# Substitutions in a minibinder against a DUF2383 domain-containing protein

The target was a DUF2383 domain-containing protein from Cytophagales.

Target sequence: MIKNDDIVEDLNELVKINNDRIQGYMKAVEDTEDTQLDHLFNEMIVQSQNFRSQLADHIVRIDGSAVSDATTTDVSSKIHRAWIDIKSALTGKDRDTVLSSVTFGENAAVEAYESAIENDKLPAYIKEDLTSQLSQLKAAREKMEALKTK

Starting binder sequence: PPPLLTREDVDEFLRELDREIAAANAADERAAGPGSAGRRRRKARRRRIFRAFFRDFIEDILERQRRNQ

Here is the predicted structure of the unmutated complex.
């Protein structure tokens, strides 16, 4: 098994991003009474659960150990939590505010994936999986943006 | 009802965010090993882009709040 701390660290960052994305969509389901939106938001939760499983499999294959997701050492994670705190302080949980919040989360996820894919040391099979996940994230972002009232 | 978000709240939060970004970049610099410069540059860029996304988003929320009053 080939160990590469640089690759494992990049994959761990994407695990954290998917954890944050799951939390963001769970909050979005709590915040809206729109059954159609809730169905879509739940689909995104499942999507991130699947992405996280794929990432964990890659990490185990490279490092031989399971990855803990308990650490909050990245500024991105602190910023996501601070955003959740700001949203909680707002009294209006209207549809467009919820959609803007999840779109912000999608922008963060897309950027994290684009950054990870720039790692020249990624094996081709991992890069293919990350590229597929990125494509699905971009589609999700477009869908959420299209649902916002102009 | 909870108090509305103010300009002062946004400005203070953005200052706190800038402090956290600077601290994270400095921590990465202190922990740098051989061959880590590329990853550090990518992380720093990601933080800058995230900060820009966040500012635009929170400004949009503040503006929506103002219109709805």
């Amino acid at each position: 098994m080939i160990k590469n701390d640089d690759i494992v660290e990049d994959l761990n960052e994407l695990v954290k991003i998917n954890n944050d994305r799951i939390q963001g969509y769970m909050k979005a389901v709590e915040d809206t009474e729109d059954t159609q939106l809730d169905h879509l938001f739940n689909e995104m939760i499942v999507q991130s659960q699947n992405f996280r499983s794929q990432l964990a499999d890659h990490i185990v294959r490279i490092d031989g150990s399971a990855v803990s997701d308990a650490t909050t050492t990245d500024v991105s994670s602190k910023i996501h939590r601070a955003w959740i705190d700001i949203k909680s302080a707002l009294t209006g949980k209207d549809r467009d505010t919820v959609l803007s919040s999840v779109t912000f989360g999608e922008n963060a996820a897309v950027e994290a994936y684009e950054s990870a894919i720039e790692n020249d040391k990624l094996p081709a099979y991992i890069k293919e999986d990350l590229t597929s996940q990125l494509s699905q994230l971009k589609a999700a972002r477009e869908k959420m943006e299209a649902l916002k009232t102009k | 009802p909870p108090p509305l978000l103010t300009r002062e709240d946004v400005d203070e939060f953005l200052r706190e965010l800038d402090r956290e970004i600077a601290a994270a970049n400095a921590a990465d610099e202190r922990a740098a090993g051989p061959g880590s410069a590329g990853r550090r540059r990518r992380k720093a860029r990601r933080r800058r882009i995230f900060r820009a996304f966040f500012r635009d988003f929170i400004e949009d929320i503040l503006e929506r709040q103002r219109r709805n009053q």

All structures and binding outcomes described here were computed, and none was measured.

## I61L

The first substitution replaced I61, which lay in the binder's second helix against target L90, with leucine. Introducing I61L was predicted to leave binding about the same. Leucine met the same target residue, suggesting that either isomer could supply this hydrophobic contact. The starting design remained the parent sequence, the best so far and the basis for the next variant.

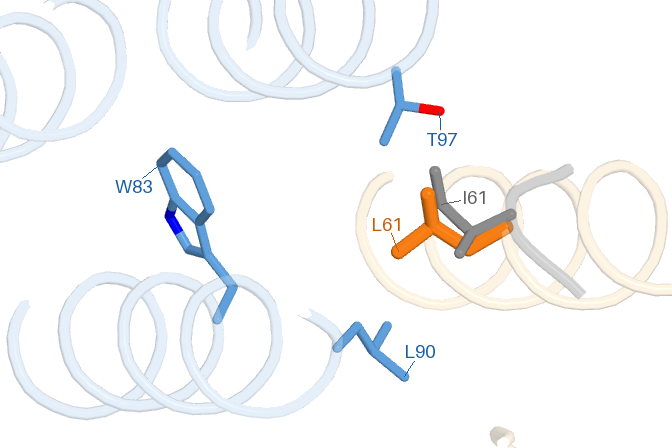
I61L with target W83, L90 and T97, showing the old side chain in gray, the new one in orange and target residues in blue. Here and below, any dashes link polar atoms that lie close in one sampled model; the text counts only contacts that most of the models share.

## F53D

Binder F53, in the second helix, rested against target F104 and N107. Under the F53D variant, the predicted interaction was strongly favoured, and this became the parent sequence.

Aspartate kept only the F104 contact. Elsewhere, binder D60 formed a salt bridge with target K148, binder R46 reached target S115, and binder I61 moved from target L90 to T97. Binder E20 lost its salt bridge to target K78, and binder I58 left target I86. A short polar side chain may have let the helix settle more favourably than the bulky ring allowed.

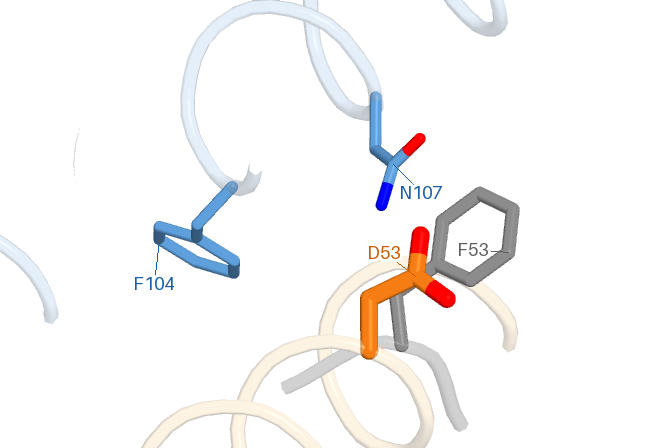
F53D with target F104 and N107.

## I58L

Binder I58, in the second helix, now had no persistent contact with the target. What I58L produced in the model was essentially unaltered binding. Leucine found no lasting partner either, which probably explained the indifference, and isoleucine was retained.

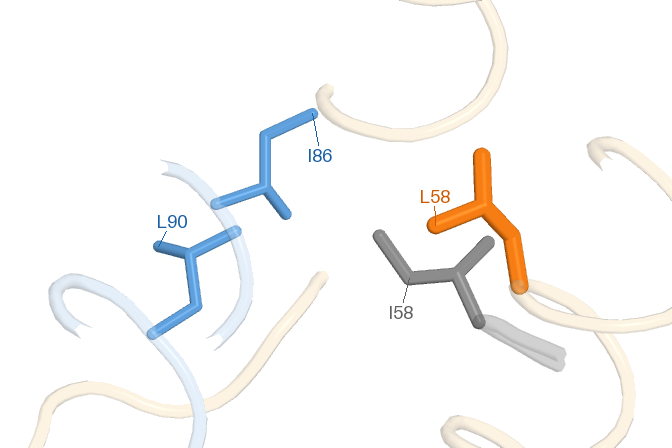
I58L with target I86 and L90.

## R64I

Near the end of the second helix, binder R64 lay against target D96 and formed a salt bridge with it, while also sitting close to the positive charge of target K148. The R64I substitution was computed to be favourable for binding and was carried forward.

Isoleucine still touched D96, and binder R42 gained a contact with target E118. Relief of the repulsion from K148 may have outweighed the lost salt bridge.

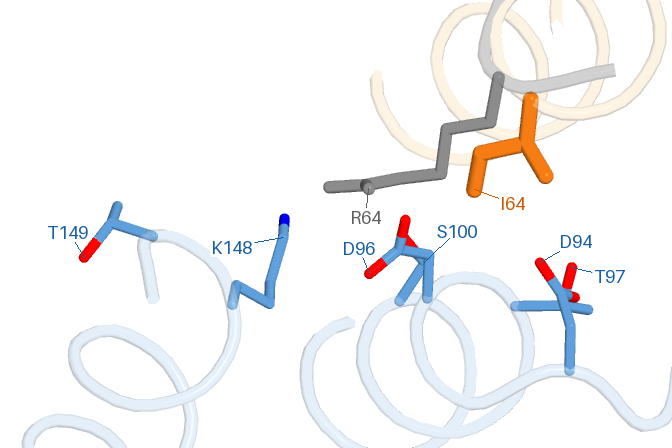
R64I with target residues including D96, T97 and K148.

## D53N

Binder D53, which touched target F104, was changed to its neutral amide counterpart. Introducing D53N left predicted binding intact, and the parent sequence kept aspartate. Asparagine contacted target F104 and N107. The earlier gain at this position therefore seemed to depend more on size, shape or polarity than on negative charge.

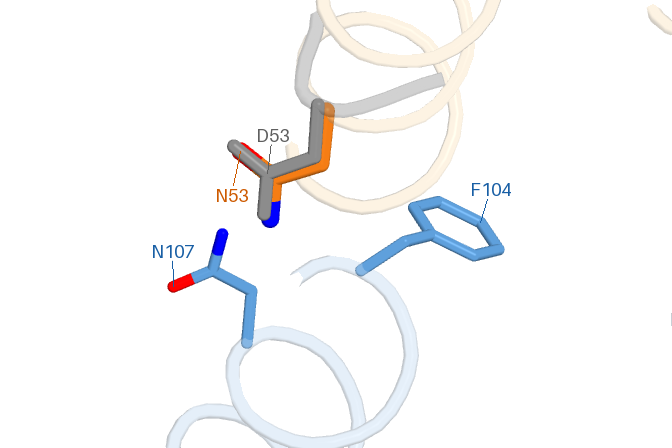
D53N with target F104 and N107.

## R47E

Binder R47, in the second helix, formed a salt bridge with target D74. Under the charge-reversing R47E variant, the modelled interaction was disfavoured, so arginine stayed.

Glutamate lay against target V75 with no bridge to D74, and binder R39 lost its hydrogen bond to the backbone of target D6. Exchanging an attractive charge for a like charge near an acidic residue was the likely cost.

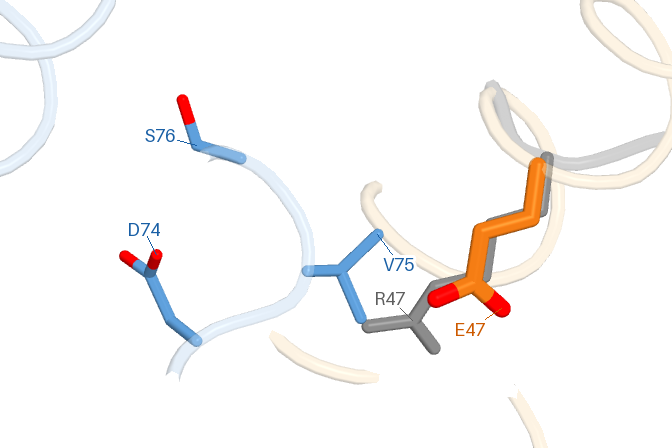
R47E with target D74, V75 and S76.

## R39K

Early in the second helix, binder R39 formed salt bridges with target D6, E9 and D10, leaned on D6 and E9, and hydrogen-bonded to the D6 backbone. What R39K produced was little change in predicted binding, and it was not adopted. Lysine kept the salt bridges without the other contacts, suggesting that positive charge was the main requirement here.

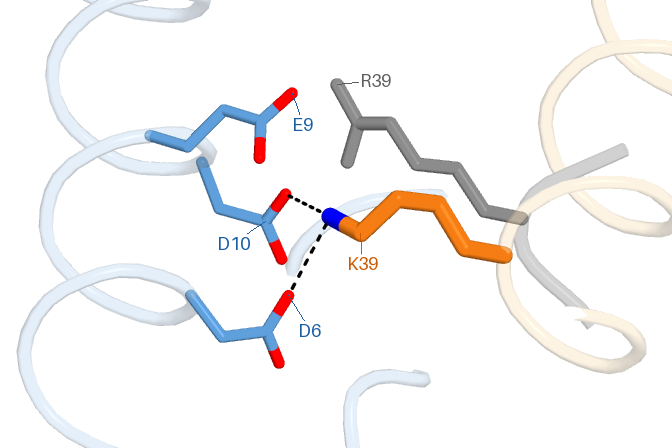
R39K with target D6, E9 and D10.

## P2Q

Binder P2, in the N-terminal loop, only grazed target T91. The computed effect of P2Q was neutral for binding, and proline remained. Glutamine made fuller contact with T91, while binder A24 lost touch with target V75. These changes may have offset each other, or both may have mattered little.

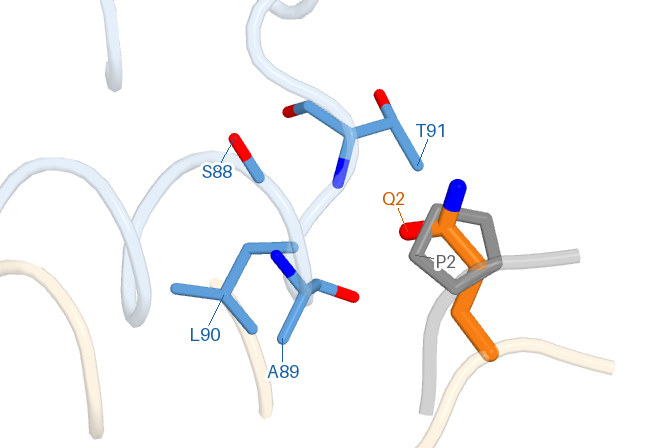
P2Q with target S88, A89, L90 and T91.

## R47N and F50Y

This variant combined two substitutions in the second helix. Binder R47 had paired with target D74, and binder F50 had nestled among target I79, H80, W83 and F104. Introducing R47N and F50Y lowered predicted binding, and neither was kept.

Asparagine touched target V75 in place of the salt bridge. Tyrosine retained I79 and F104 but exchanged H80 and W83 for target S76 and A108. Binder R39 again lost its hydrogen bond to the target D6 backbone. The resemblance to R47E made the missing arginine a plausible cause, although the added hydroxyl at position 50 could also have contributed.

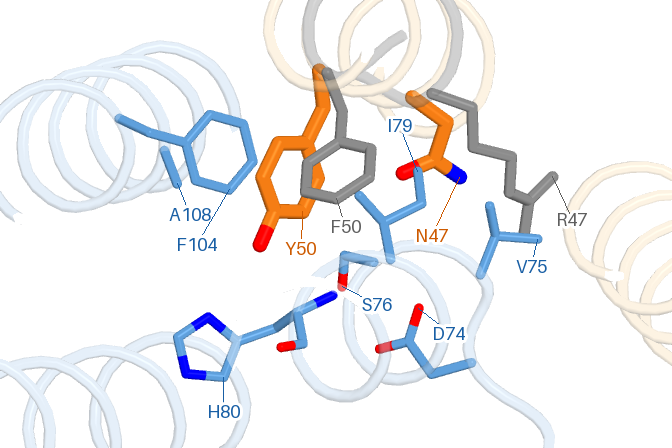
F50Y and R47N with target residues including D74, V75, I79, H80 and F104.

## R39K and R45K

Two arginines of the second helix were changed to lysine: R39, which engaged target D6, E9 and D10, and R45, which formed salt bridges with target E111 and E118. Under this variant, the predicted interaction was largely unaffected, and the parent sequence stood.

Binder K39 bridged to D6 and E9, binder K45 bridged to E118, and binder A24 lost its contact with target V75. Both sites apparently tolerated some loss of ion pairing when the positive charge remained.

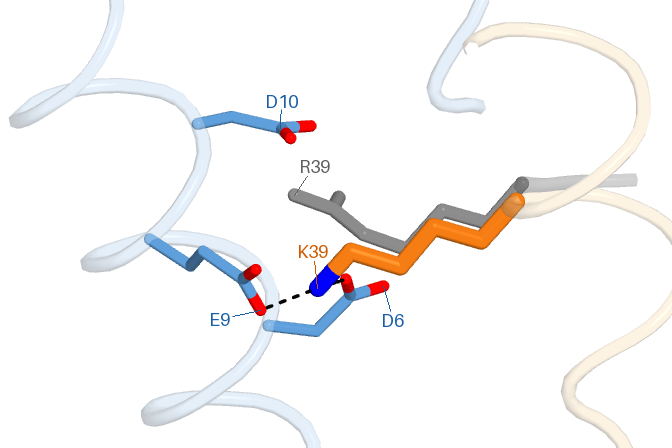
R39K with target D6, E9 and D10.

## R42N

Binder R42, in the second helix, formed a salt bridge with target D10, donated a hydrogen bond to the backbone of target S115, and lay along target E118 and N119. What R42N produced was weaker predicted binding, so it was set aside.

Asparagine hydrogen-bonded to the backbone and side chain of S115 but lost the other partners. Binder R39 also lost some contacts with target D6 and E9. In the first helix, binder E20 gained a salt bridge to target K78, and binder I21 replaced A24 against target V75. The short, neutral amide probably could not span the site as arginine had.

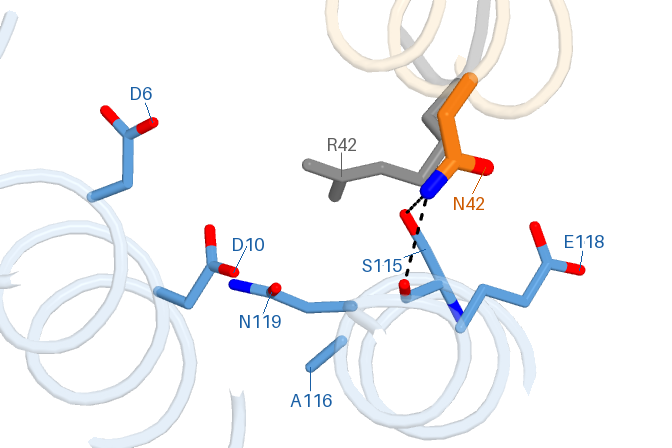
R42N with target residues including D10, S115, E118 and N119.

## F13L and I49A

Binder F13, in the first helix, touched target I86, and binder I49, in the second, touched target E111. The combined effect of F13L and I49A was predicted to be favourable for binding, and both entered the parent sequence.

Leucine lay against target W83, while alanine kept the E111 contact. Binder F50 lost touch with target I79, and binder D53 came close to the like charge of E111. Smaller side chains may have allowed a better overall fit, but neither substitution was examined alone, so neither could be credited separately.

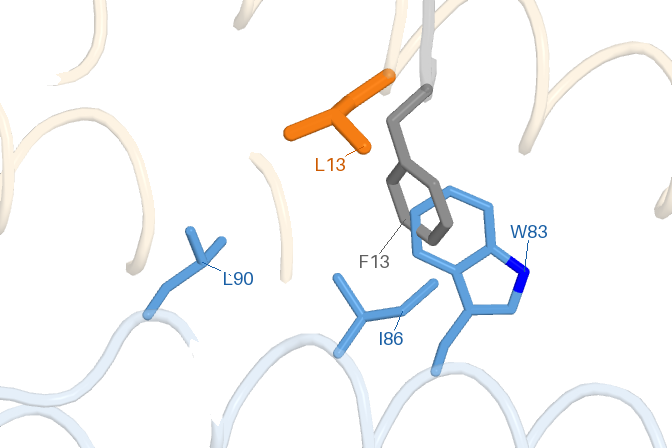
F13L with target W83, I86 and L90.

## D53T

In the new parent sequence, binder D53 contacted target F104 and N107 and sat near target E111. Introducing D53T sharply lowered predicted binding, and aspartate was retained.

Threonine kept the packing and added a hydrogen bond to E111, so its own contacts did not explain the result. Elsewhere, binder L13 left target W83, binder E20 left target I79, and binder F50 exchanged target H80 for I79. Since asparagine had been tolerated, threonine's β-branching, which is often awkward in a helix, was a likelier cause than the loss of charge.

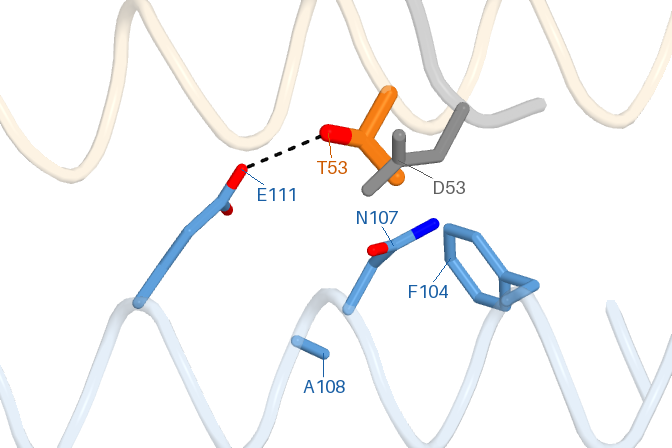
D53T with target F104, N107, A108 and E111.

## R42Y

An aromatic ring was next placed at binder position 42, where arginine linked target D10 with S115, E118 and N119. Under the R42Y variant, the modelled interaction was strongly disfavoured, and the parent sequence was unchanged.

Tyrosine touched only S115, and the binder shifted on the target. Among other rearrangements, binder R46 lost its salt bridge to target E13, and binder A49 left target E111. A rigid, uncharged ring seemed a poor substitute for a flexible cation among these acidic residues.

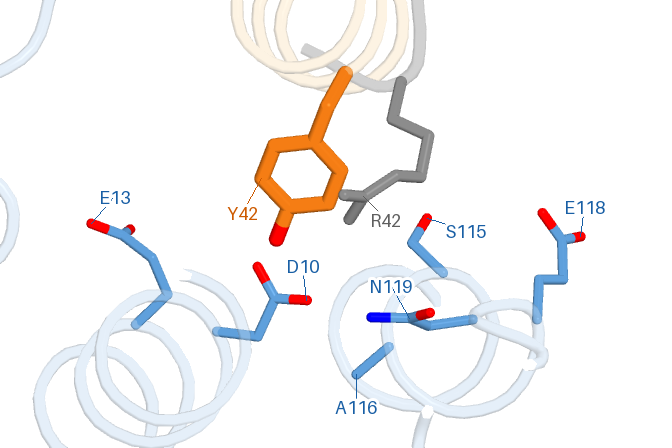
R42Y with target residues including D10, E13, S115 and E118.

## E20D

Binder E20, in the first helix, rested on target I79 and hydrogen-bonded to target W83. What E20D produced was practically unaltered binding in the prediction, and glutamate stayed. The shorter aspartate kept the hydrogen bond but no longer reached I79, suggesting that this packing contact was dispensable.

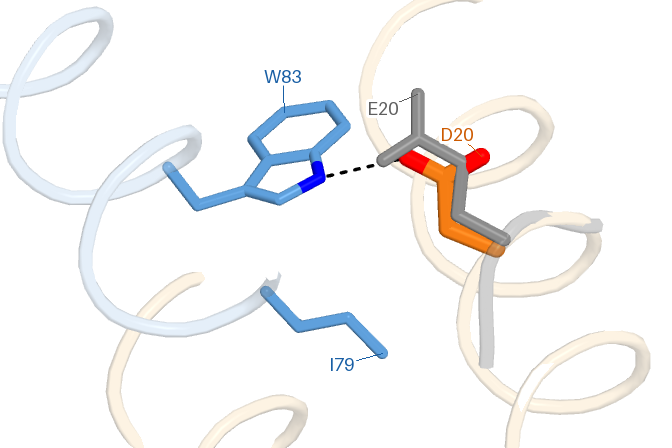
E20D with target I79 and W83.

## I21K and F54M

Binder I21, in the first helix, made only glancing contact with target I79, whereas binder F54, in the second, sat against target W83, K87 and F104. The computed effect of I21K with F54M was highly unfavourable for binding, and both were discarded.

Lysine found no stable partner, and methionine kept only F104. Binder L13 and L17 gained contacts with target I86 and I79, respectively, but binder D53 left target N107 and binder I61 left target T97. Loss of aromatic packing was a reasonable explanation, though the new lysine's part could not be separated from it.

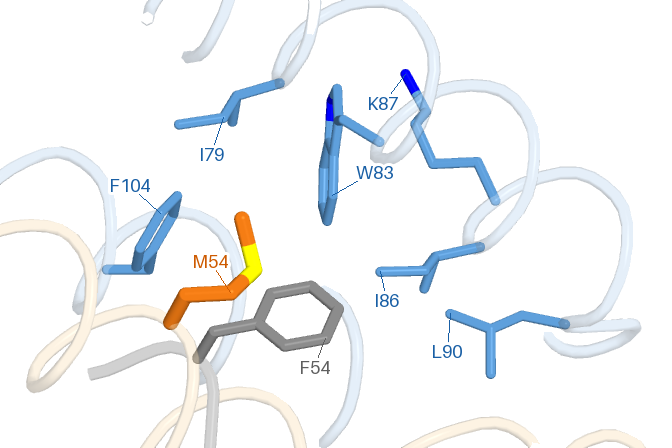
F54M with target residues including W83, K87 and F104.

## R42L

Leucine was substituted for binder R42, the partner of target D10, S115, E118 and N119. Introducing R42L was predicted to lower binding, and arginine was kept.

Leucine touched only E118. Binder L13, E20 and F50 lost their respective contacts with target W83, I79 and H80, although F50 regained I79. As with asparagine and tyrosine, the D10 salt bridge was absent, supporting the inference that this position needed both reach and positive charge.

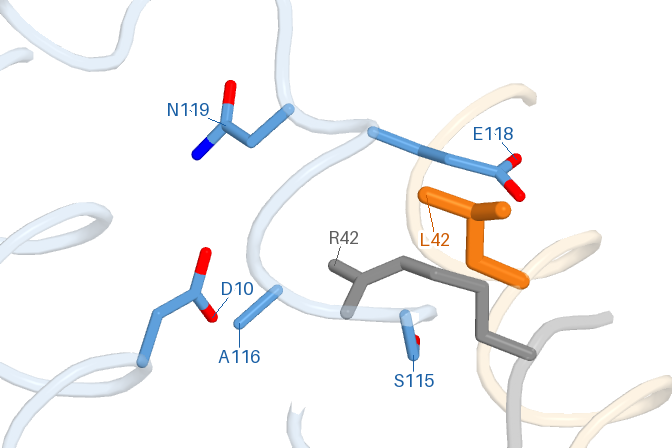
R42L with target D10, S115, A116, E118 and N119.

## R46T and F57K

In the second helix, binder R46 formed a salt bridge with target E13 and touched target A112 and S115. Binder F57 lay among target K87, S100, S101 and F104. Under the variant carrying R46T and F57K, the predicted interaction was heavily disfavoured, and neither substitution was kept.

The binder could not be placed reliably on the target, so no new contacts could be assigned. Removing an ion pair and an aromatic contact together may have unseated the helix, but the share of each remained unknown.

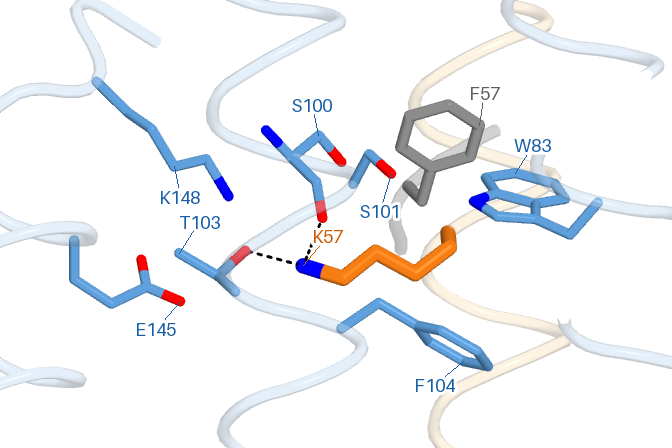
F57K with target residues including S100, S101 and F104.

## The design carrying F13L, I49A, F53D and R64I

The best design overall carried these four substitutions. It was predicted to bind far better than the starting design, with a confidently modelled interface.

Final binder sequence: PPPLLTREDVDELLRELDREIAAANAADERAAGPGSAGRRRRKARRRRAFRADFRDFIEDILEIQRRNQ

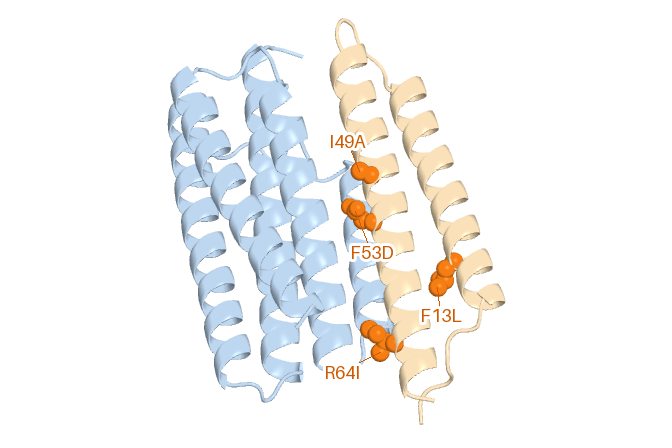
The whole final complex, with the target in pale blue, the binder in pale orange and the side chains that differ from the start as orange spheres.

## What the target wanted from a binder

The predictions favoured a second helix that began with positive charges facing the target's acidic residues. Binder R42, reaching target D10 and the S115 backbone, outperformed every replacement tried, whereas positions 39 and 45 accepted lysine. Binder K43 and R46 added salt bridges to target E9, D74 and E13. Arginine was also preferred at position 47, although it made no steady contact in the final model.

Farther along, the favoured designs set binder F50, F54 and F57 around target F104 and its neighbours W83 and K87, though these phenylalanines were only ever replaced alongside another residue. From the first helix, binder L13, E16, L17 and E20 also gathered on W83. Position 53 was best served by aspartate or asparagine, position 64 by uncharged isoleucine over arginine, and positions 13 and 49 by leucine and alanine as a pair.

The predictions argued against neutral residues at binder position 42, a negative charge at 47, phenylalanine or threonine at 53, and paired substitutions that disturbed the aromatic cluster.